User: The target is an Smr domain-containing protein from an Acidobacteriota bacterium: MKRDPGTTVKACIVCGNDIEDTEWQCPFCKSPQPSQATKGSFASPRKEQIRTVNLKEGLPVVEDALSSMRREISDARACRVKVLKLVHGYGSTGTGGKIKQAVQVELASMHLQGQIRMYVVGDDYAVSVAGQELRARYPELLRSRRQDFENRGITFVEL

The starting minibinder is: SMSVEEYILEMVAAESDEEALELFEEAYRLARREGRDLEARLERHGNGRFRRVMREWRRRQRAAQ

Where do they meet?

Expert: All structures and binding outcomes here come from computer prediction, not measurement. The binder's first helix lies against a target helix: binder E5, I8 and L9 gather around target L112, V12 rests on target Q104 and V105, and A13 makes a backbone hydrogen bond to target Q101. A binder loop containing H45, G46 and N47 meets the target strand carrying Y119 and V121. Binder R51 forms a salt bridge with target D124.

User: Describe the change in predicted affinity from editing the binder's F to I at position 50.

Expert: Predicted affinity falls sharply. F50, in the fourth helix, only grazes target Y119, yet with isoleucine the model finds no reliable binding arrangement. So faint a contact hardly explains this; the ring may help support the binder's own fold. The starting design remains the running best.

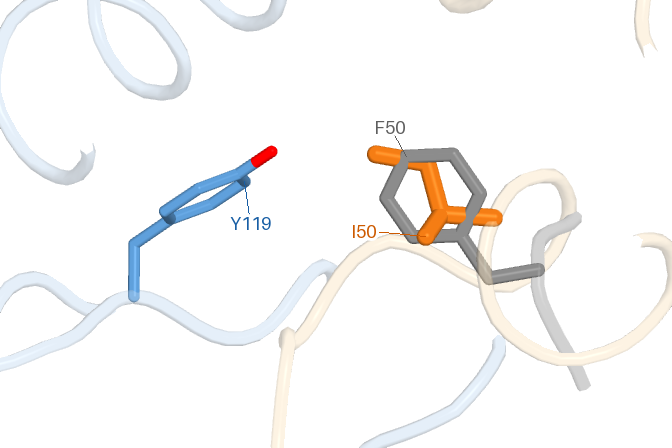
F to I at position 50 near target Y119, with the old side chain gray, the new one orange and target residues blue. Only one of the repeated predictions is pictured each time, with dashes for its possible hydrogen bonds; the discussion ignores those that don't recur across predictions.

User: Does L to Y at position 9 weaken binding?

Expert: Yes, the prediction is much weaker. L9 nestles against target A108, S109 and L112, whereas the tyrosine candidate has no convincing placement. A bulky ring may not fit where the two helices pack together.

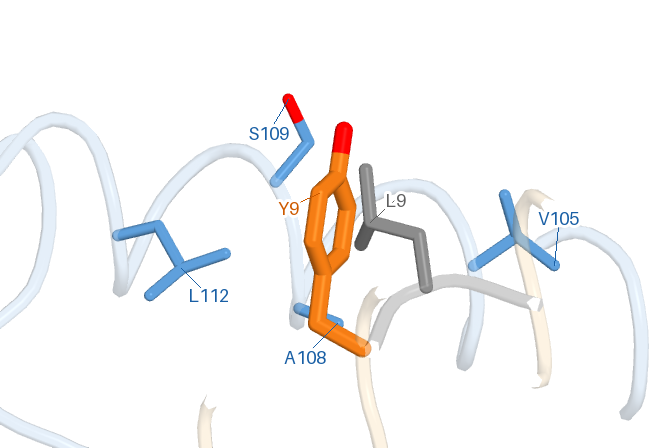
L to Y at position 9, with target V105, A108, S109 and L112.

User: What would you expect Y to R at position 28 to do to binding strength, if anything?

Expert: Probably nothing, by the prediction. Neither residue makes lasting contact with the target from this spot in the second helix. Binder H45 loses its packing against target L112, at no evident cost. The edit is not kept.

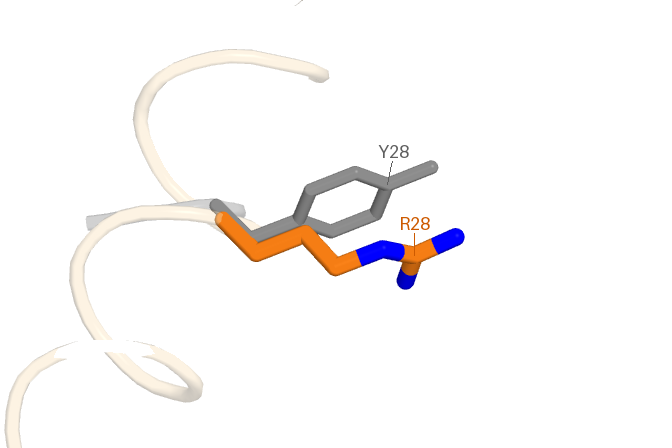
Y to R at position 28, with no target residue near enough to draw.

User: How does predicted affinity change with N to Q at position 47?

Expert: It rises substantially. Both loop residues lie against target Y119, and binder R44 gains a backbone hydrogen bond to target H111. Glutamine carries the same amide on a side chain one carbon longer, which may let the loop settle more comfortably. This candidate becomes the running best.

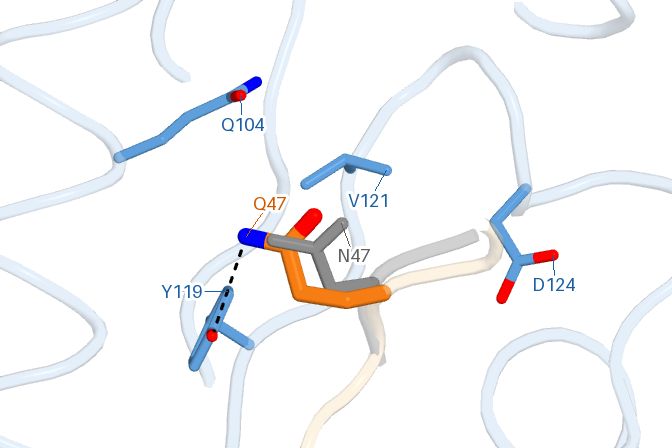
N to Q at position 47, with target Q104, Y119, V121 and D124.

User: Does R to I at position 41 weaken binding?

Expert: No, it is predicted to strengthen it. Arginine and isoleucine alike only brush target L112 from the third helix, and the new hydrogen bond from binder R44 disappears, so the contacts don't account for the gain. A nonpolar neighbor may simply suit that leucine better than a charged one. The running best now carries I41 and Q47.

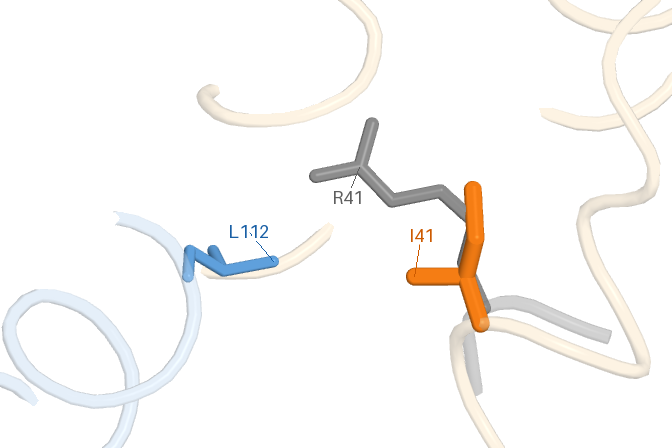
R to I at position 41, beside target L112.

User: What would you expect from V to K at position 12?

Expert: Probably much weaker binding. V12 sits against target Q104 and V105, but with lysine no dependable complex emerges. A long, charged side chain seems a poor substitute for a compact nonpolar one between helices.

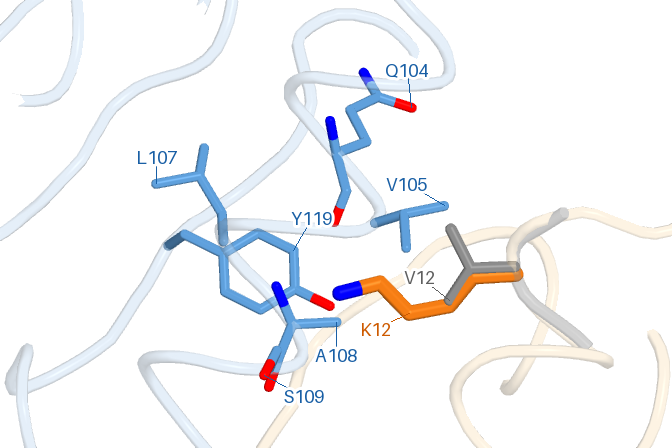
V to K at position 12, laid onto the earlier design's pose, with target Q104, V105, A108 and Y119.

User: Describe the effect of R to Q at position 44 on predicted affinity.

Expert: Predicted affinity holds steady. At the end of the third helix, either residue makes only glancing contact with target H111, which suggests the positive charge is dispensable. The running best keeps R44.

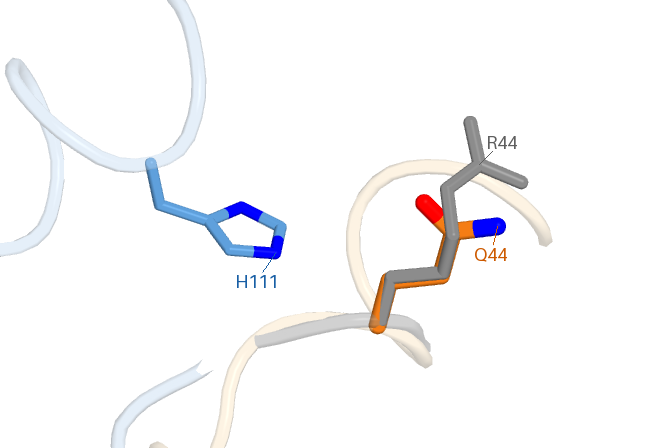
R to Q at position 44, beside target H111.

User: Does E to Q at position 5 weaken binding?

Expert: Yes, greatly, according to the model. Glutamine leans on target L112 just as glutamate does, so the contacts leave the loss unexplained. The two are similar in shape, hinting that the acidic group matters, perhaps by stabilizing the start of the binder's first helix.

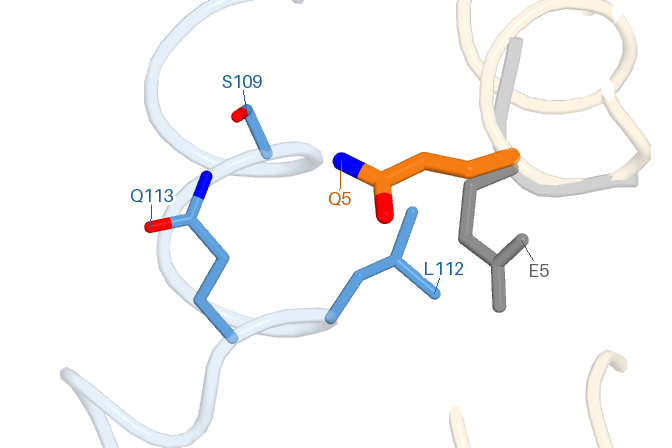
E to Q at position 5, with target S109, L112 and Q113.

User: What should G to H at position 48 do to binding strength?

Expert: Probably reduce it a great deal. G48, at the start of the fourth helix, skims target V121 and D124, while histidine presses against D124. The added contact may amount to crowding, or the backbone may need glycine's flexibility as it leaves the loop.

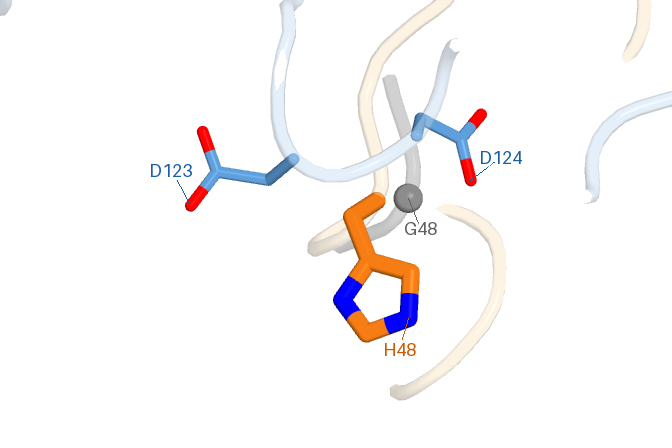
G to H at position 48, with target D123 and D124.

User: What happens to predicted affinity with R to Y at position 44?

Expert: It drops steeply. Tyrosine keeps the faint contact with target H111 and also brushes target A130 and E133, which does little to explain the drop. Since glutamine is tolerated here, the trouble may be the rigid ring rather than the lost charge.

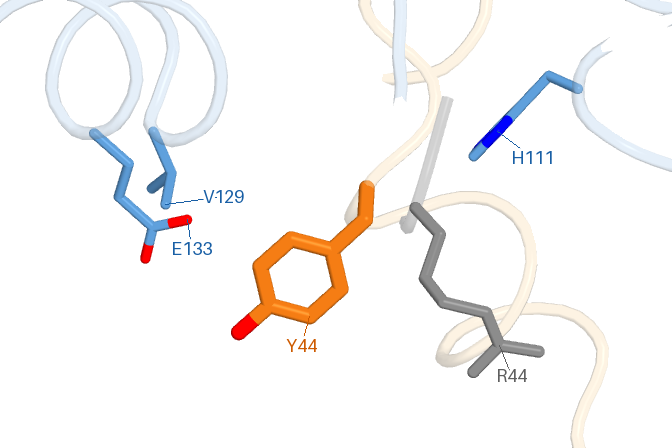
R to Y at position 44, with target H111, V129 and E133.

User: Does V to Y at position 12 weaken binding?

Expert: Yes, the modelled loss is large. Valine's fit against target Q104 and V105 gives way to a complex the model cannot place with confidence. Lysine and tyrosine differ in chemistry but are both much larger than valine, so space is plausibly the limit.

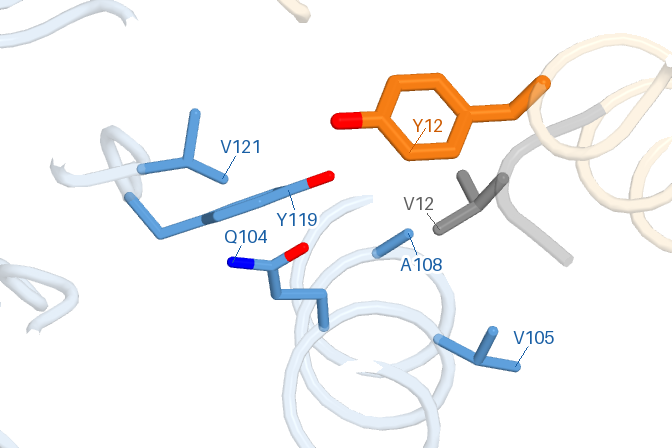
V to Y at position 12, with target Q104, V105, A108 and Y119.

User: And what would you expect of L to Q at position 9?

Expert: Probably far weaker binding. Leucine covers target A108, S109 and L112, but glutamine yields no trustworthy arrangement despite its similar size. Together with the tyrosine result, this suggests that the patch needs both moderate bulk and nonpolar character.

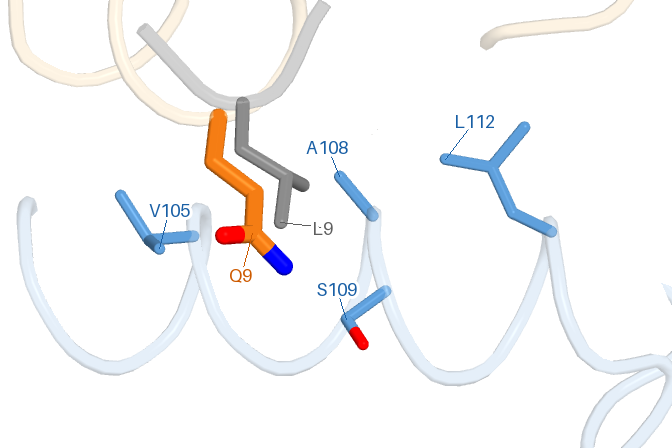
L to Q at position 9, with target V105, A108, S109 and L112.

User: Describe the change in predicted affinity from G to V at position 46.

Expert: Predicted affinity falls a long way. G46 forms backbone-to-backbone hydrogen bonds with target Y119 and V121. Valine loses these and instead contacts target V120, D124 and A130, while binder H45 comes off target Y119. A branched side chain likely stops the loop from pairing with the strand, and the new packing does not compensate.

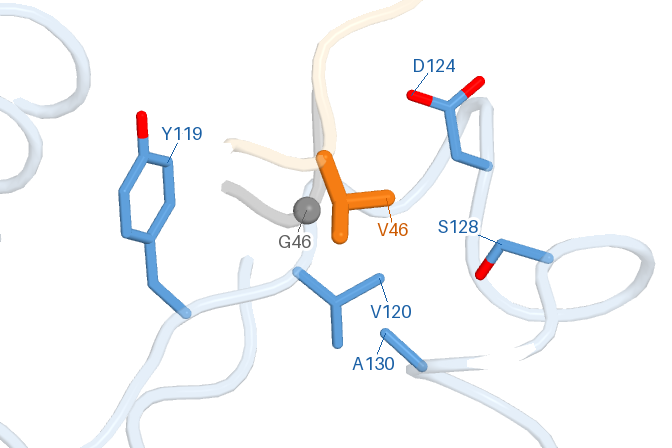
G to V at position 46, with target Y119, V120, D124 and A130.

User: Does E to K at position 5 weaken binding?

Expert: Yes, it is predicted to. Lysine still rests on target L112, so lost packing is not the evident cause. Removing the acidic group again appears costly, but reversing the charge hurts less than neutralizing it with glutamine, so charge alone cannot explain the pattern.

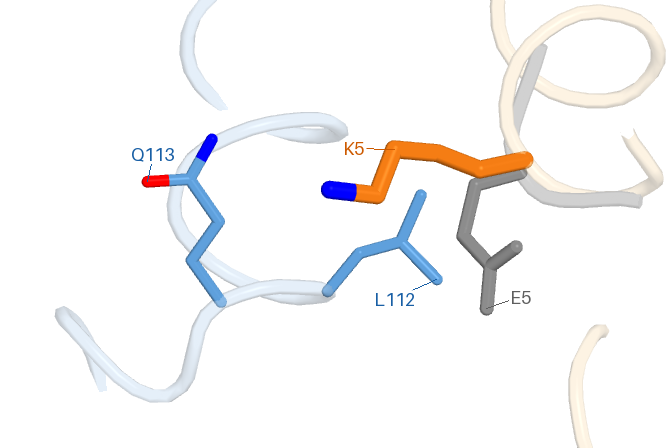
E to K at position 5, with target L112 and Q113.

User: What would you expect E to V at position 5 to do?

Expert: Probably weaken binding severely. Valine might seem a natural partner for target L112, yet glutamate's contact is replaced by no well-defined complex at all. Besides lacking the acidic group, valine is shorter and less suited to helices, and any of these could contribute.

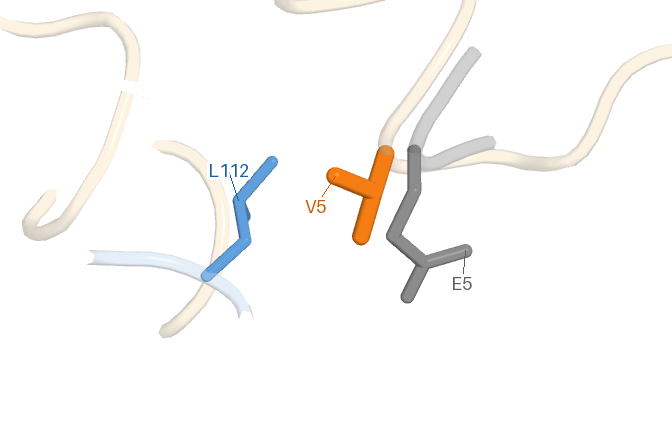
E to V at position 5, laid onto the earlier design's pose, beside target L112.

User: How does predicted affinity respond to Q to L at position 47?

Expert: It falls heavily. Q47 lies against target Y119, whereas the leucine candidate has no credible binding position. Asparagine and glutamine both support a complex, so this loop position seems to favor a polar amide, with glutamine's length fitting better.

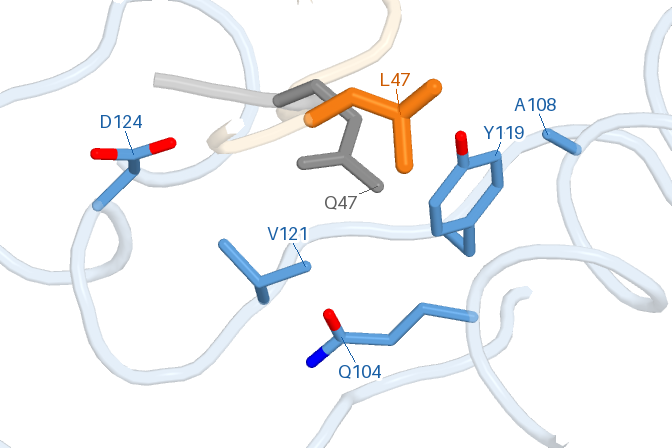
Q to L at position 47, with target Q104, A108, Y119, V121 and D124.

User: Does H to R at position 45 weaken binding?

Expert: Yes, by a wide margin in the prediction. H45 packs against target A108, H111, L112 and Y119 and hydrogen bonds to Y119; arginine retains only H111. The first helix also appears to shift. Binder I8 leaves target L112, V12 trades target Q104 for A108, and the backbone hydrogen bond to target Q101 passes from A13 to V12. Histidine's compact ring probably bridges the target's helix and strand in a way arginine cannot.

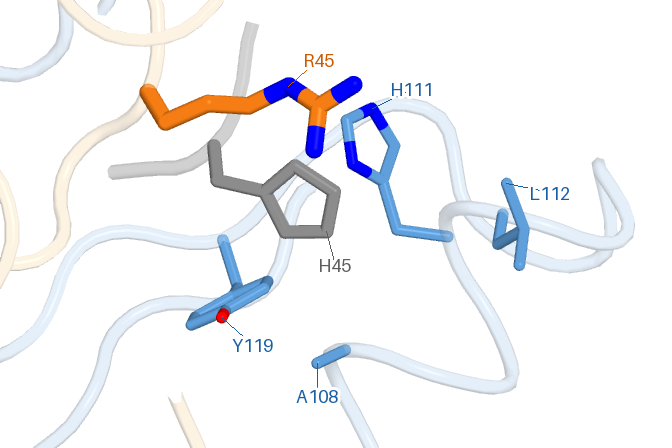
H to R at position 45, with target A108, H111, L112 and Y119.

User: Which design is best overall?

Expert: The one combining N to Q at position 47 with R to I at position 41. It has a confidently modelled interface and is predicted to bind much more strongly than the start. Its sequence is: SMSVEEYILEMVAAESDEEALELFEEAYRLARREGRDLEAILERHGQGRFRRVMREWRRRQRAAQ

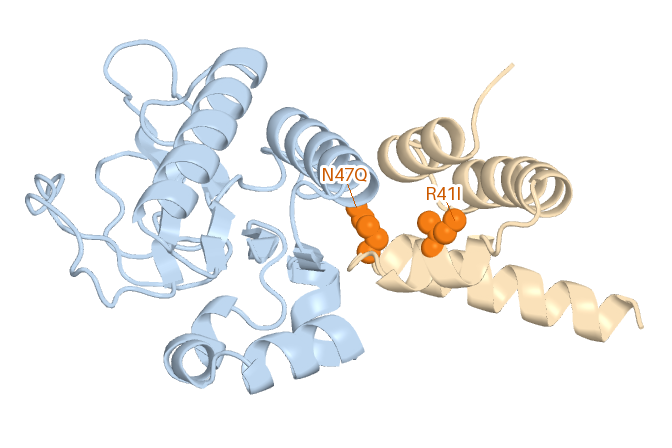
The whole final complex, with the target pale blue, the binder pale orange and the changed side chains, I41 and Q47, as orange spheres.

User: What does this target want from a binder?

Expert: The predictions favor a close fit to both its helix and its strand. Against the helix, they favor leucine at binder position 9 and a small nonpolar valine at 12, with bulkier or polar replacements faring badly. Glutamate is preferred at 5, for reasons the contacts leave unclear. Binder I8, the A13 backbone bond and the R51 salt bridge to target D124 also persist, though no edit tests them directly.

At the strand, the predictions favor histidine at binder position 45 to bridge target Y119 and the helix, glycine at 46 for backbone pairing, glutamine at 47 and glycine at 48. Around the edges, they prefer isoleucine over arginine at 41, phenylalanine over isoleucine at 50, and a flexible polar residue over tyrosine at 44. Above all, they argue against crowding the packed helices or adding side chains to the two glycines, even where that creates new contacts.